Reshaping a nanobody against a Rho-binding antiterminator

The surface this nanobody covers is a stretch of strands and neighbouring loops on a Rho-binding antiterminator from Bacteroidota, where aromatic rings lie among charged side chains. All structures and outcomes here are computed from predictions of the interface, and none is measured.

Target sequence: MDKPYVPISCSFYDYLEQAATLGTEAEVEFKEGDNAAKVVSRIKTLTIKDKVEYMVLENGQHIRLDFLISFDGKPLPKAC

Starting nanobody: EVQLVESGGGLVQAGGSLRLSCVASGITIANDVMAWYRQPPGNERDWVATIDDDDGYYADSVKGRFTVSRDNAKNTLYLQMNSLEPEDTATYYCWDLPHHIWGQGTLVTVSS

Here is the predicted structure of the unmutated complex.
Amino acid sequence: MDKPYVPISCSFYDYLEQAATLGTEAEVEFKEGDNAAKVVSRIKTLTIKDKVEYMVLENGQHIRLDFLISFDGKPLPKAC
Amino acid sequence: EVQLVESGGGLVQAGGSLRLSCVASGITIANDVMAWYRQPPGNERDWVATIDDDDGYYADSVKGRFTVSRDNAKNTLYLQMNSLEPEDTATYYCWDLPHHIWGQGTLVTVSS
């Protein structure tokens, strides 16, 4: 079943962008299928492709921003 | 009806090669961020490779040995696996990130 992308809050997006610029290494928790996954990484960049927003980790793994559960211990807020 | 179907798995000796295929139906994957994951027996699903446009990204454990690619005319994602090791034994899954669709998996067993 498709899950259309739902944009994250503008303030959380700005927070992630700031963390990427500062090179913050943090625990990233996100949904992966029916399970949650955790990795420790810096954010290489944030990208948008066909209206879907992605976090690109330093090793190149791509995570949809709407699948994030938390970053650096800060849970994803409800969308605006 | 949308689905991803993996194939090409099997038993192979260490040092061997396999090419996995992931055929999409009901969607077009040409512009999608696509990924390969694997789940070793009794373990969690691990990221293996991602393709974004023509750029491939790889987990450190497979870098230099695996290559992700796609054939837009066939609506198919590939994973070329060379220099296989017993540690590569797992069920391999493809994932279309923008559509949030997983395949059923294909088993790869690498014997020593």

Residues are numbered sequentially along each chain, without an antibody scheme. Every swap is in the binder, and each mutant is compared with the best design so far.

Q: Binder Val33 in CDR1 and Leu97 in CDR3 rest on target Tyr54 and His62, while the backbones of Leu97 and Pro98 hydrogen-bond to target Arg64. Are Val33Tyr, Leu97Thr and Pro98Thr together favourable or unfavourable for predicted binding?

A: Favourable, and this becomes the best design so far. Tyr33 extends the packing to target Thr47 and Lys49, and Thr98 adds a hydrogen bond to target Tyr54. These gains seem to outweigh the bonds lost at target Lys49 and Arg64, though no single swap can take the credit.

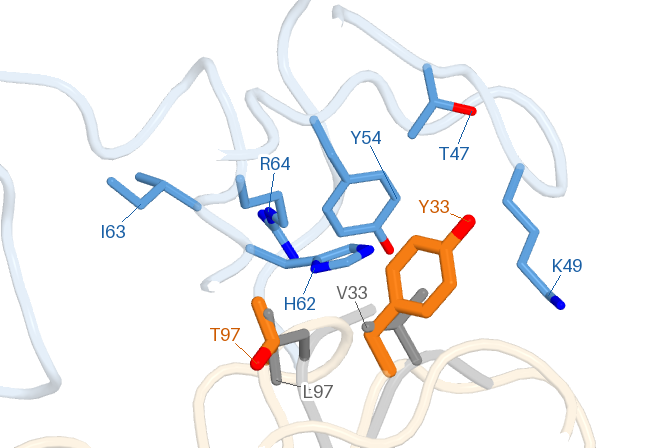
Val33Tyr and Leu97Thr near target Lys49, Tyr54 and His62, with old side chains gray, new ones orange and target residues blue. Throughout, dashed lines are the polar contacts of just the one model drawn; some don't hold up in repeat predictions, and the text doesn't count them.

Q: Tyr33 now lies against target Thr47, Lys49, Tyr54 and His62. Is it true that Tyr33Asp would leave binding unaffected?

A: No, predicted binding drops steeply, and no reliable complex emerges. A short carboxylate probably cannot replace the ring's broad contact, even with a lysine nearby.

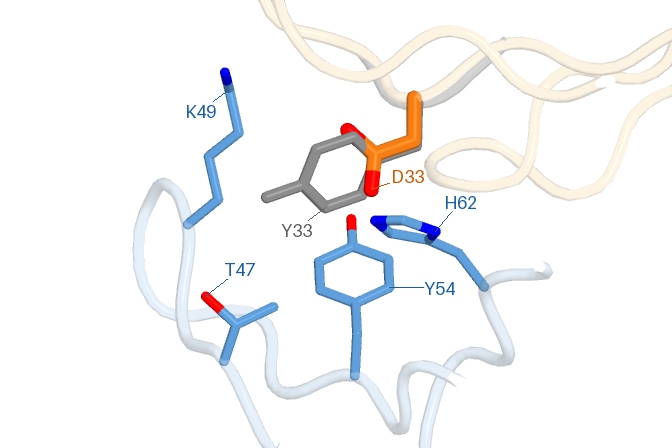
Tyr33Asp laid onto the earlier pose, with target Thr47, Lys49, Tyr54 and His62.

Q: If that same ring gives way through Tyr33Lys, which direction would predicted binding move?

A: Far downward, again without a trustworthy pose. Both charges fare badly, suggesting that this patch prefers uncharged packing.

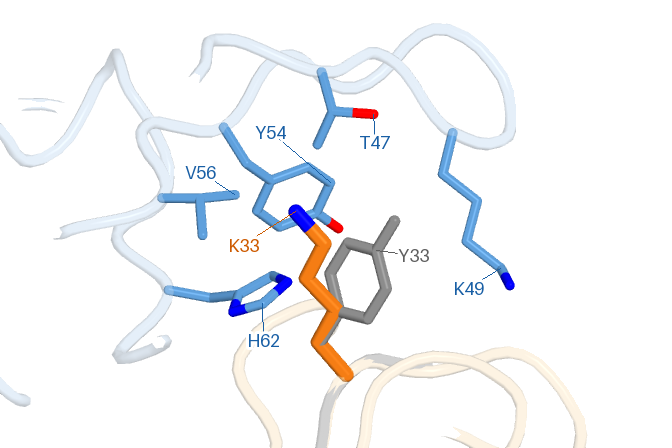
Tyr33Lys laid onto the earlier pose, with target Lys49, Tyr54 and His62.

Q: In CDR2, binder Asp53 forms a salt bridge with target Lys49 and Tyr57 touches target Gly60, while Thr97 meets target Tyr54 and His62. With Asp53Leu, Tyr57Met and Thr97Ile, is modelled binding tighter, looser or the same?

A: Much looser, and the binder's placement is uncertain. Leucine cannot form the salt bridge, but any of the swaps could be responsible.

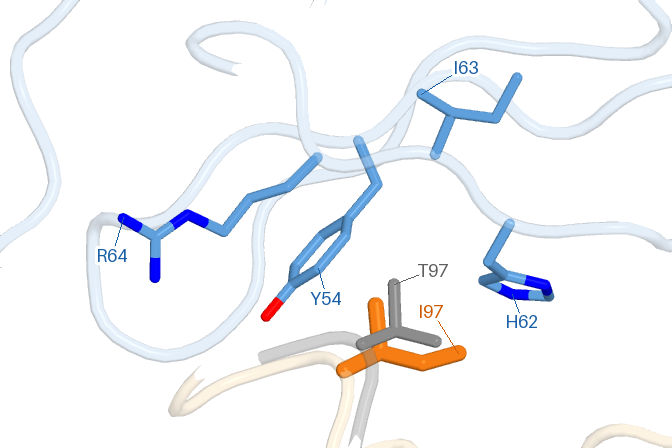
Thr97Ile near target Tyr54, His62 and Arg64.

Q: Thr97Leu restores the starting residue against target Tyr54 and His62. Keep, cut or indifferent?

A: Cut; predicted binding worsens sharply. Leu97 touches only target His62, and binder Tyr37 and Asp52 lose hydrogen bonds to target Gln61 and His62. Leucine may be too bulky to share this patch with binder Tyr33.

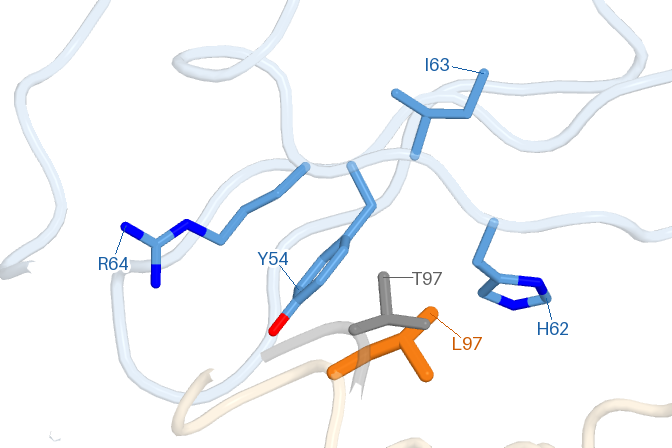
Thr97Leu near target Tyr54, His62 and Arg64.

Q: Would Thr97Phe, replacing the threonine that lies against target Tyr54 and His62, make the binder better?

A: Probably not; the prediction is far worse and yields no dependable pose. Aromatic neighbours can welcome another ring, but there appears to be too little room.

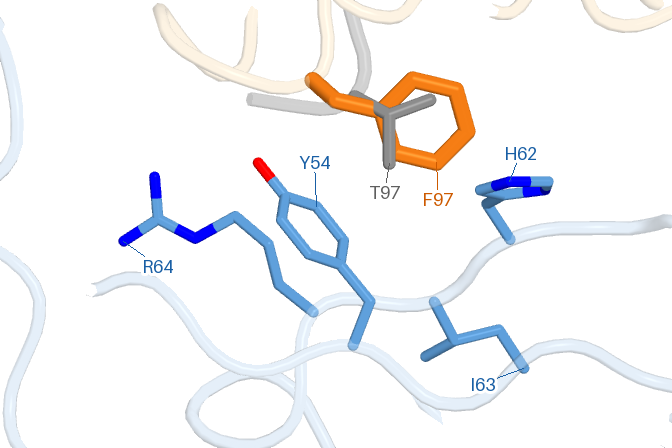
Thr97Phe near target Tyr54, His62 and Arg64.

Q: Thr98 hydrogen-bonds to target Tyr54 and, through its backbone, to target Arg64. Is Thr98Met favourable or unfavourable in the model?

A: Unfavourable. Met98 keeps the backbone bond and reaches target Met1, which apparently does not repay the lost bond to Tyr54.

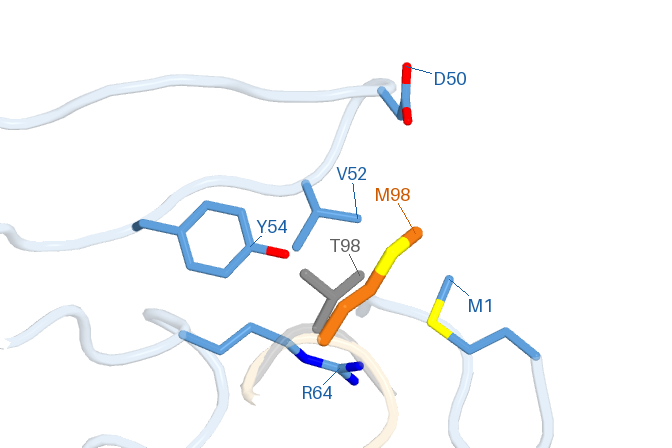
Thr98Met near target Met1, Tyr54 and Arg64.

Q: Asp52 in CDR2 both touches and hydrogen-bonds to target His62. Would Asp52Tyr leave binding unaffected?

A: No, it is predicted to fall a long way. Tyr52 leans on target Lys49 instead, while binder Thr50 loses His62 and binder Asp53 loses its salt bridge. The large ring seems to unsettle its neighbours.

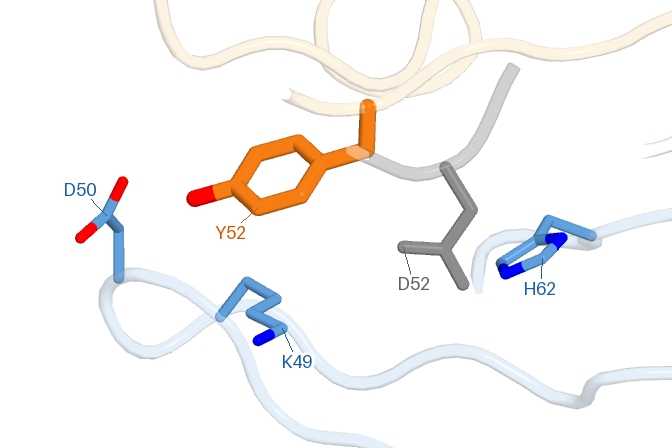
Asp52Tyr near target Lys49, Asp50 and His62.

Q: Binder Tyr33 and Thr97 share target Tyr54 and His62, and Thr98 bonds to Tyr54. If the design acquires Tyr33Val, Thr97Leu and Thr98Met, where does predicted binding go?

A: Downward, most likely. Val33 covers less surface and Met98 lacks the Tyr54 bond, although Leu97 contacts target Tyr54, His62 and Arg64. The drop is milder than with Thr97Leu alone, hinting that leucine fits better alongside a small residue at binder position 33.

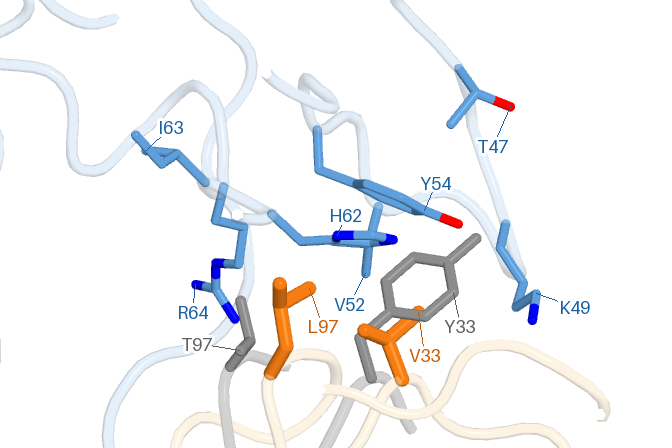
Thr97Leu and Tyr33Val near target Lys49, Tyr54, His62 and Arg64.

Q: His99 in CDR3 only grazes target Asp2 and Arg64. What is the computed verdict on His99Gln: tighter, looser or the same?

A: Tighter, making this the best design so far. Gln99 settles against target Met1, and binder His100 gains a backbone hydrogen bond to target Lys3. The flexible amide may let the loop fit the target's N-terminus more closely.

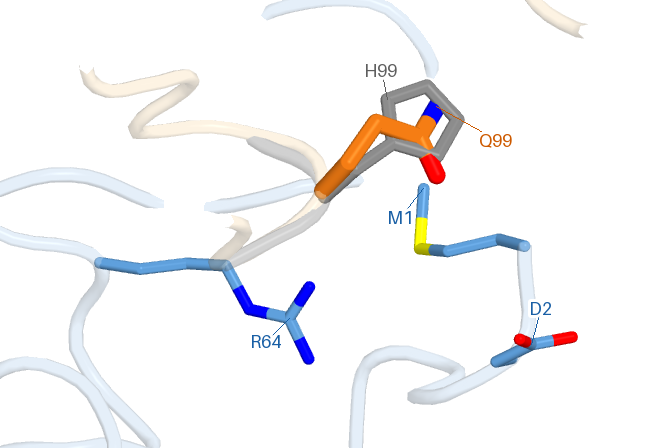
His99Gln near target Met1, Asp2 and Arg64.

Q: Binder Thr50 in CDR2 touches target His62, Thr98 bonds to target Tyr54 and Arg64, and Gln99 meets target Met1. What is the call on Thr50Tyr, Thr98Met and Gln99Ile: keep, cut or indifferent?

A: Cut; the prediction is much poorer, with no settled pose. Thr98Met is already unfavourable alone, and a ring at position 50 may add crowding.

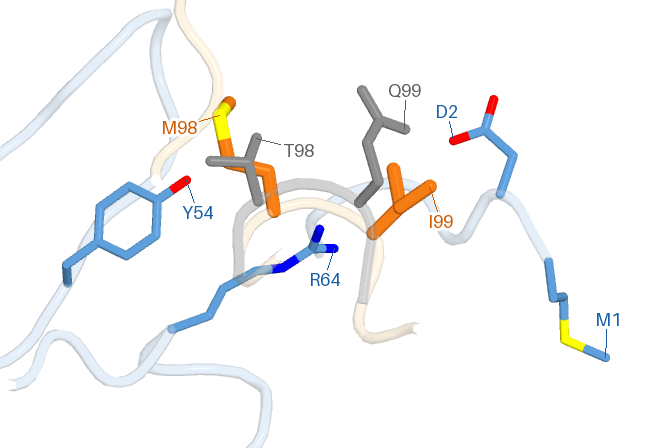
Thr98Met and Gln99Ile near target Met1, Tyr54 and Arg64.

Q: Binder Asp52, Asp53 and Thr98 make polar links to target His62, Lys49 and Tyr54, respectively. Would Asp52Glu, Asp53Ser and Thr98Phe improve the binder?

A: Probably not; it looks far worse in the model. Glu52 keeps the His62 bond, but Ser53 has no lasting contact, and Phe98 trades the Tyr54 bond for target Met1 and Val52. Extra greasy contact seems poor compensation for the lost polar links.

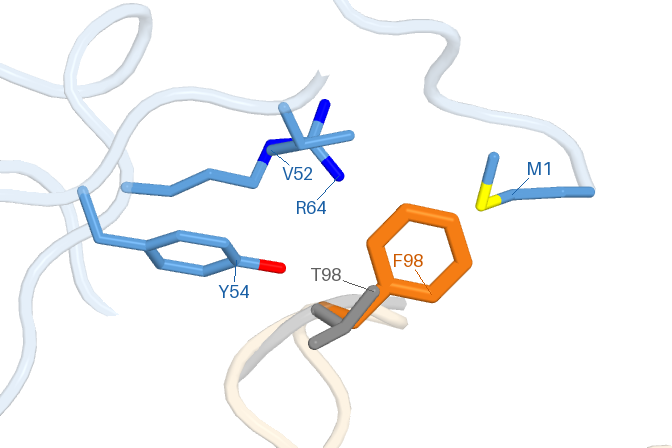
Thr98Phe near target Met1, Val52, Tyr54 and Arg64.

Q: Binder Asn31 in CDR1 brushes target Lys49 and Asp50, Tyr33 covers target Lys49, Tyr54 and His62, and Tyr57 touches target Gly60. Are Asn31Asp, Tyr33Lys and Tyr57Pro predicted to be favourable or unfavourable?

A: Strongly unfavourable, with no credible complex. Tyr33Lys is very costly alone, so little can be learned about its companions.

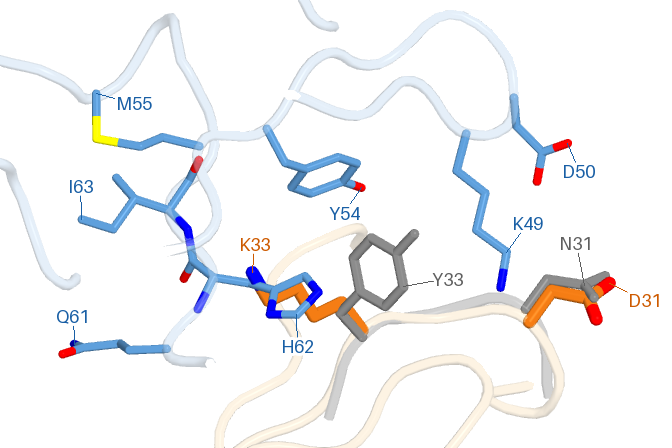
Tyr33Lys and Asn31Asp laid onto the earlier pose, with target Lys49, Asp50, Tyr54 and His62.

Q: Trp95 in CDR3 rests on target Glu32 and Gly33. Is it true that Trp95Arg would make no difference to binding?

A: No, predicted binding plunges and the pose becomes uncertain. Arginine could in principle pair with Glu32, but the broad, flat indole probably matters more.

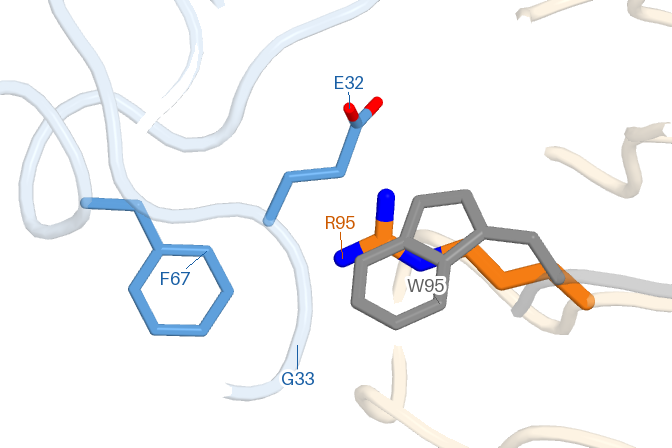
Trp95Arg near target Glu32, Gly33 and Phe67.

Q: Binder Thr50 and Thr97 both touch target His62, and Thr98 bonds to target Tyr54. Under Thr50His, Thr97Gly and Thr98Ser, which way does modelled binding move?

A: Steeply downward, with no convincing pose. Glycine and serine remove packing surface and may loosen CDR3, though the histidine could also be to blame.

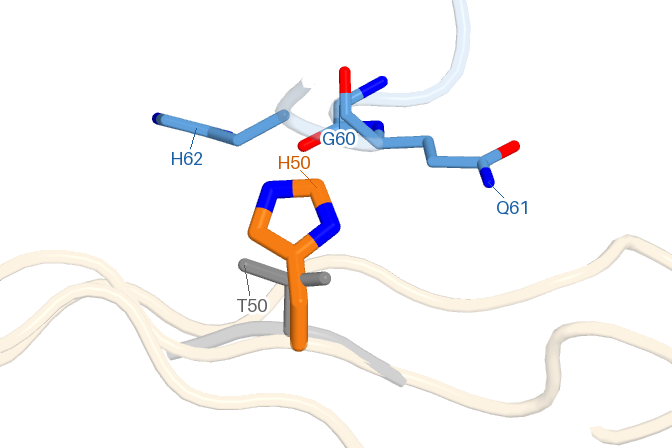
Thr50His laid onto the earlier pose, with target Gly60, Gln61 and His62.

Q: Binder Asp53 pairs with target Lys49, Trp95 covers target Glu32 and Gly33, and His100 contacts target Lys3, Lys31, Gly33 and Phe67. Do Asp53Gln, Trp95Thr and His100Asp predict tighter, looser or the same binding?

A: Far looser. Asp100 gains a salt bridge to target Lys3, but Gln53 hardly reaches Lys49 and Thr95 finds no stable partner. The new charge pair apparently cannot offset the combined losses.

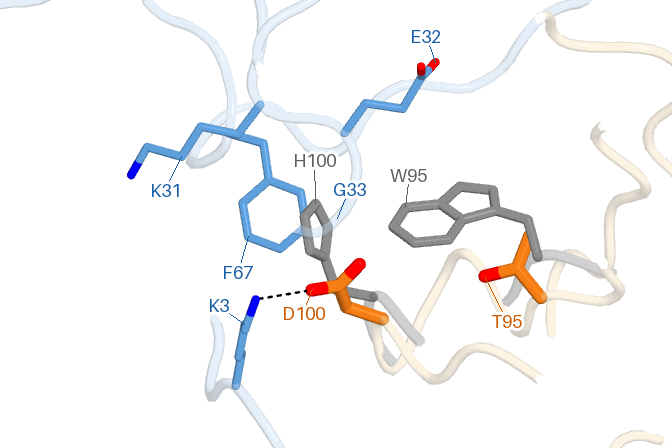
His100Asp and Trp95Thr near target Lys3, Glu32, Gly33 and Phe67.

Q: Asp55 in CDR2 has no consistent contact with the target. For Asp55Gly, is it keep, cut or indifferent?

A: Keep; predicted binding improves, and this is now the best design so far. Gly55 also stays clear of the target, while binder His100 regains packing on target Gly33. The contacts offer no clear explanation, though glycine may ease the CDR2 turn.

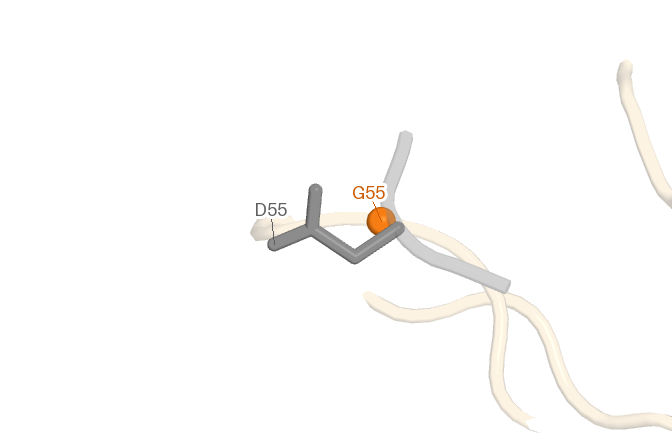
Asp55Gly, with no target residue close enough to be drawn.

Q: Thr98 still bonds to target Tyr54 and the backbone link to target Arg64 remains. Would Thr98Asn make the binder better?

A: Probably not; it is predicted to be worse. Asn98 adds a side-chain hydrogen bond to Arg64 but gives up Tyr54, which seems the more valuable partner.

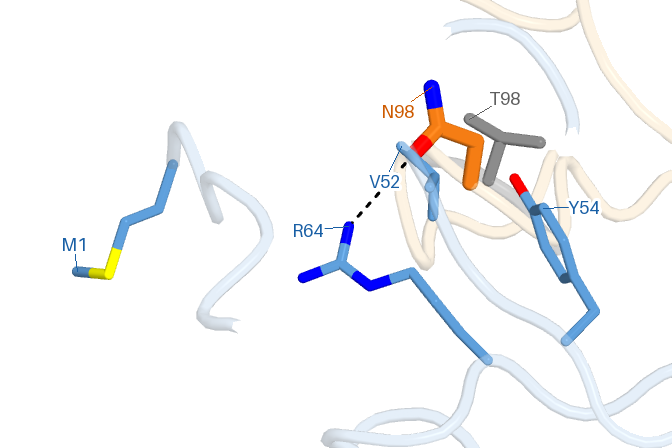
Thr98Asn near target Tyr54 and Arg64.

The best design overall carries Val33Tyr, Asp55Gly, Leu97Thr, Pro98Thr and His99Gln. It is predicted to bind far better than the start, with a confidently modelled interface.

Final nanobody: EVQLVESGGGLVQAGGSLRLSCVASGITIANDYMAWYRQPPGNERDWVATIDDDGGYYADSVKGRFTVSRDNAKNTLYLQMNSLEPEDTATYYCWDTTQHIWGQGTLVTVSS

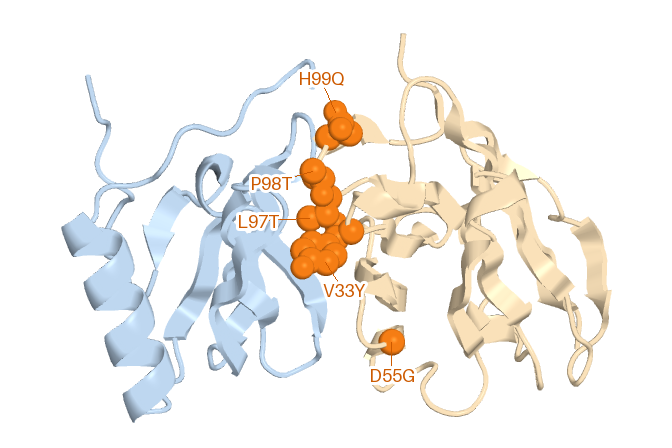
The whole final complex, with the target pale blue, the binder pale orange and side chains that differ from the start as orange spheres.

The predictions favour covering target Tyr54 and His62 with a tyrosine at binder position 33, a compact threonine at 97 and a threonine at 98 that hydrogen-bonds to Tyr54. They favour Asp52 against target His62, Trp95 over target Glu32 and Gly33, Gln99 beside target Met1, and glycine at 55. Binder Asp53 pairing with target Lys49 also looks useful, though it is never swapped alone. Framework Tyr37 and Trp47, never varied, hold target Glu32 and the stretch from Asn59 to Gln61.

The predictions disfavour charge at binder position 33, arginine at 95, a ring at 52, bulk at 97 alongside Tyr33, and giving up the Tyr54 hydrogen bond at 98 for other contacts.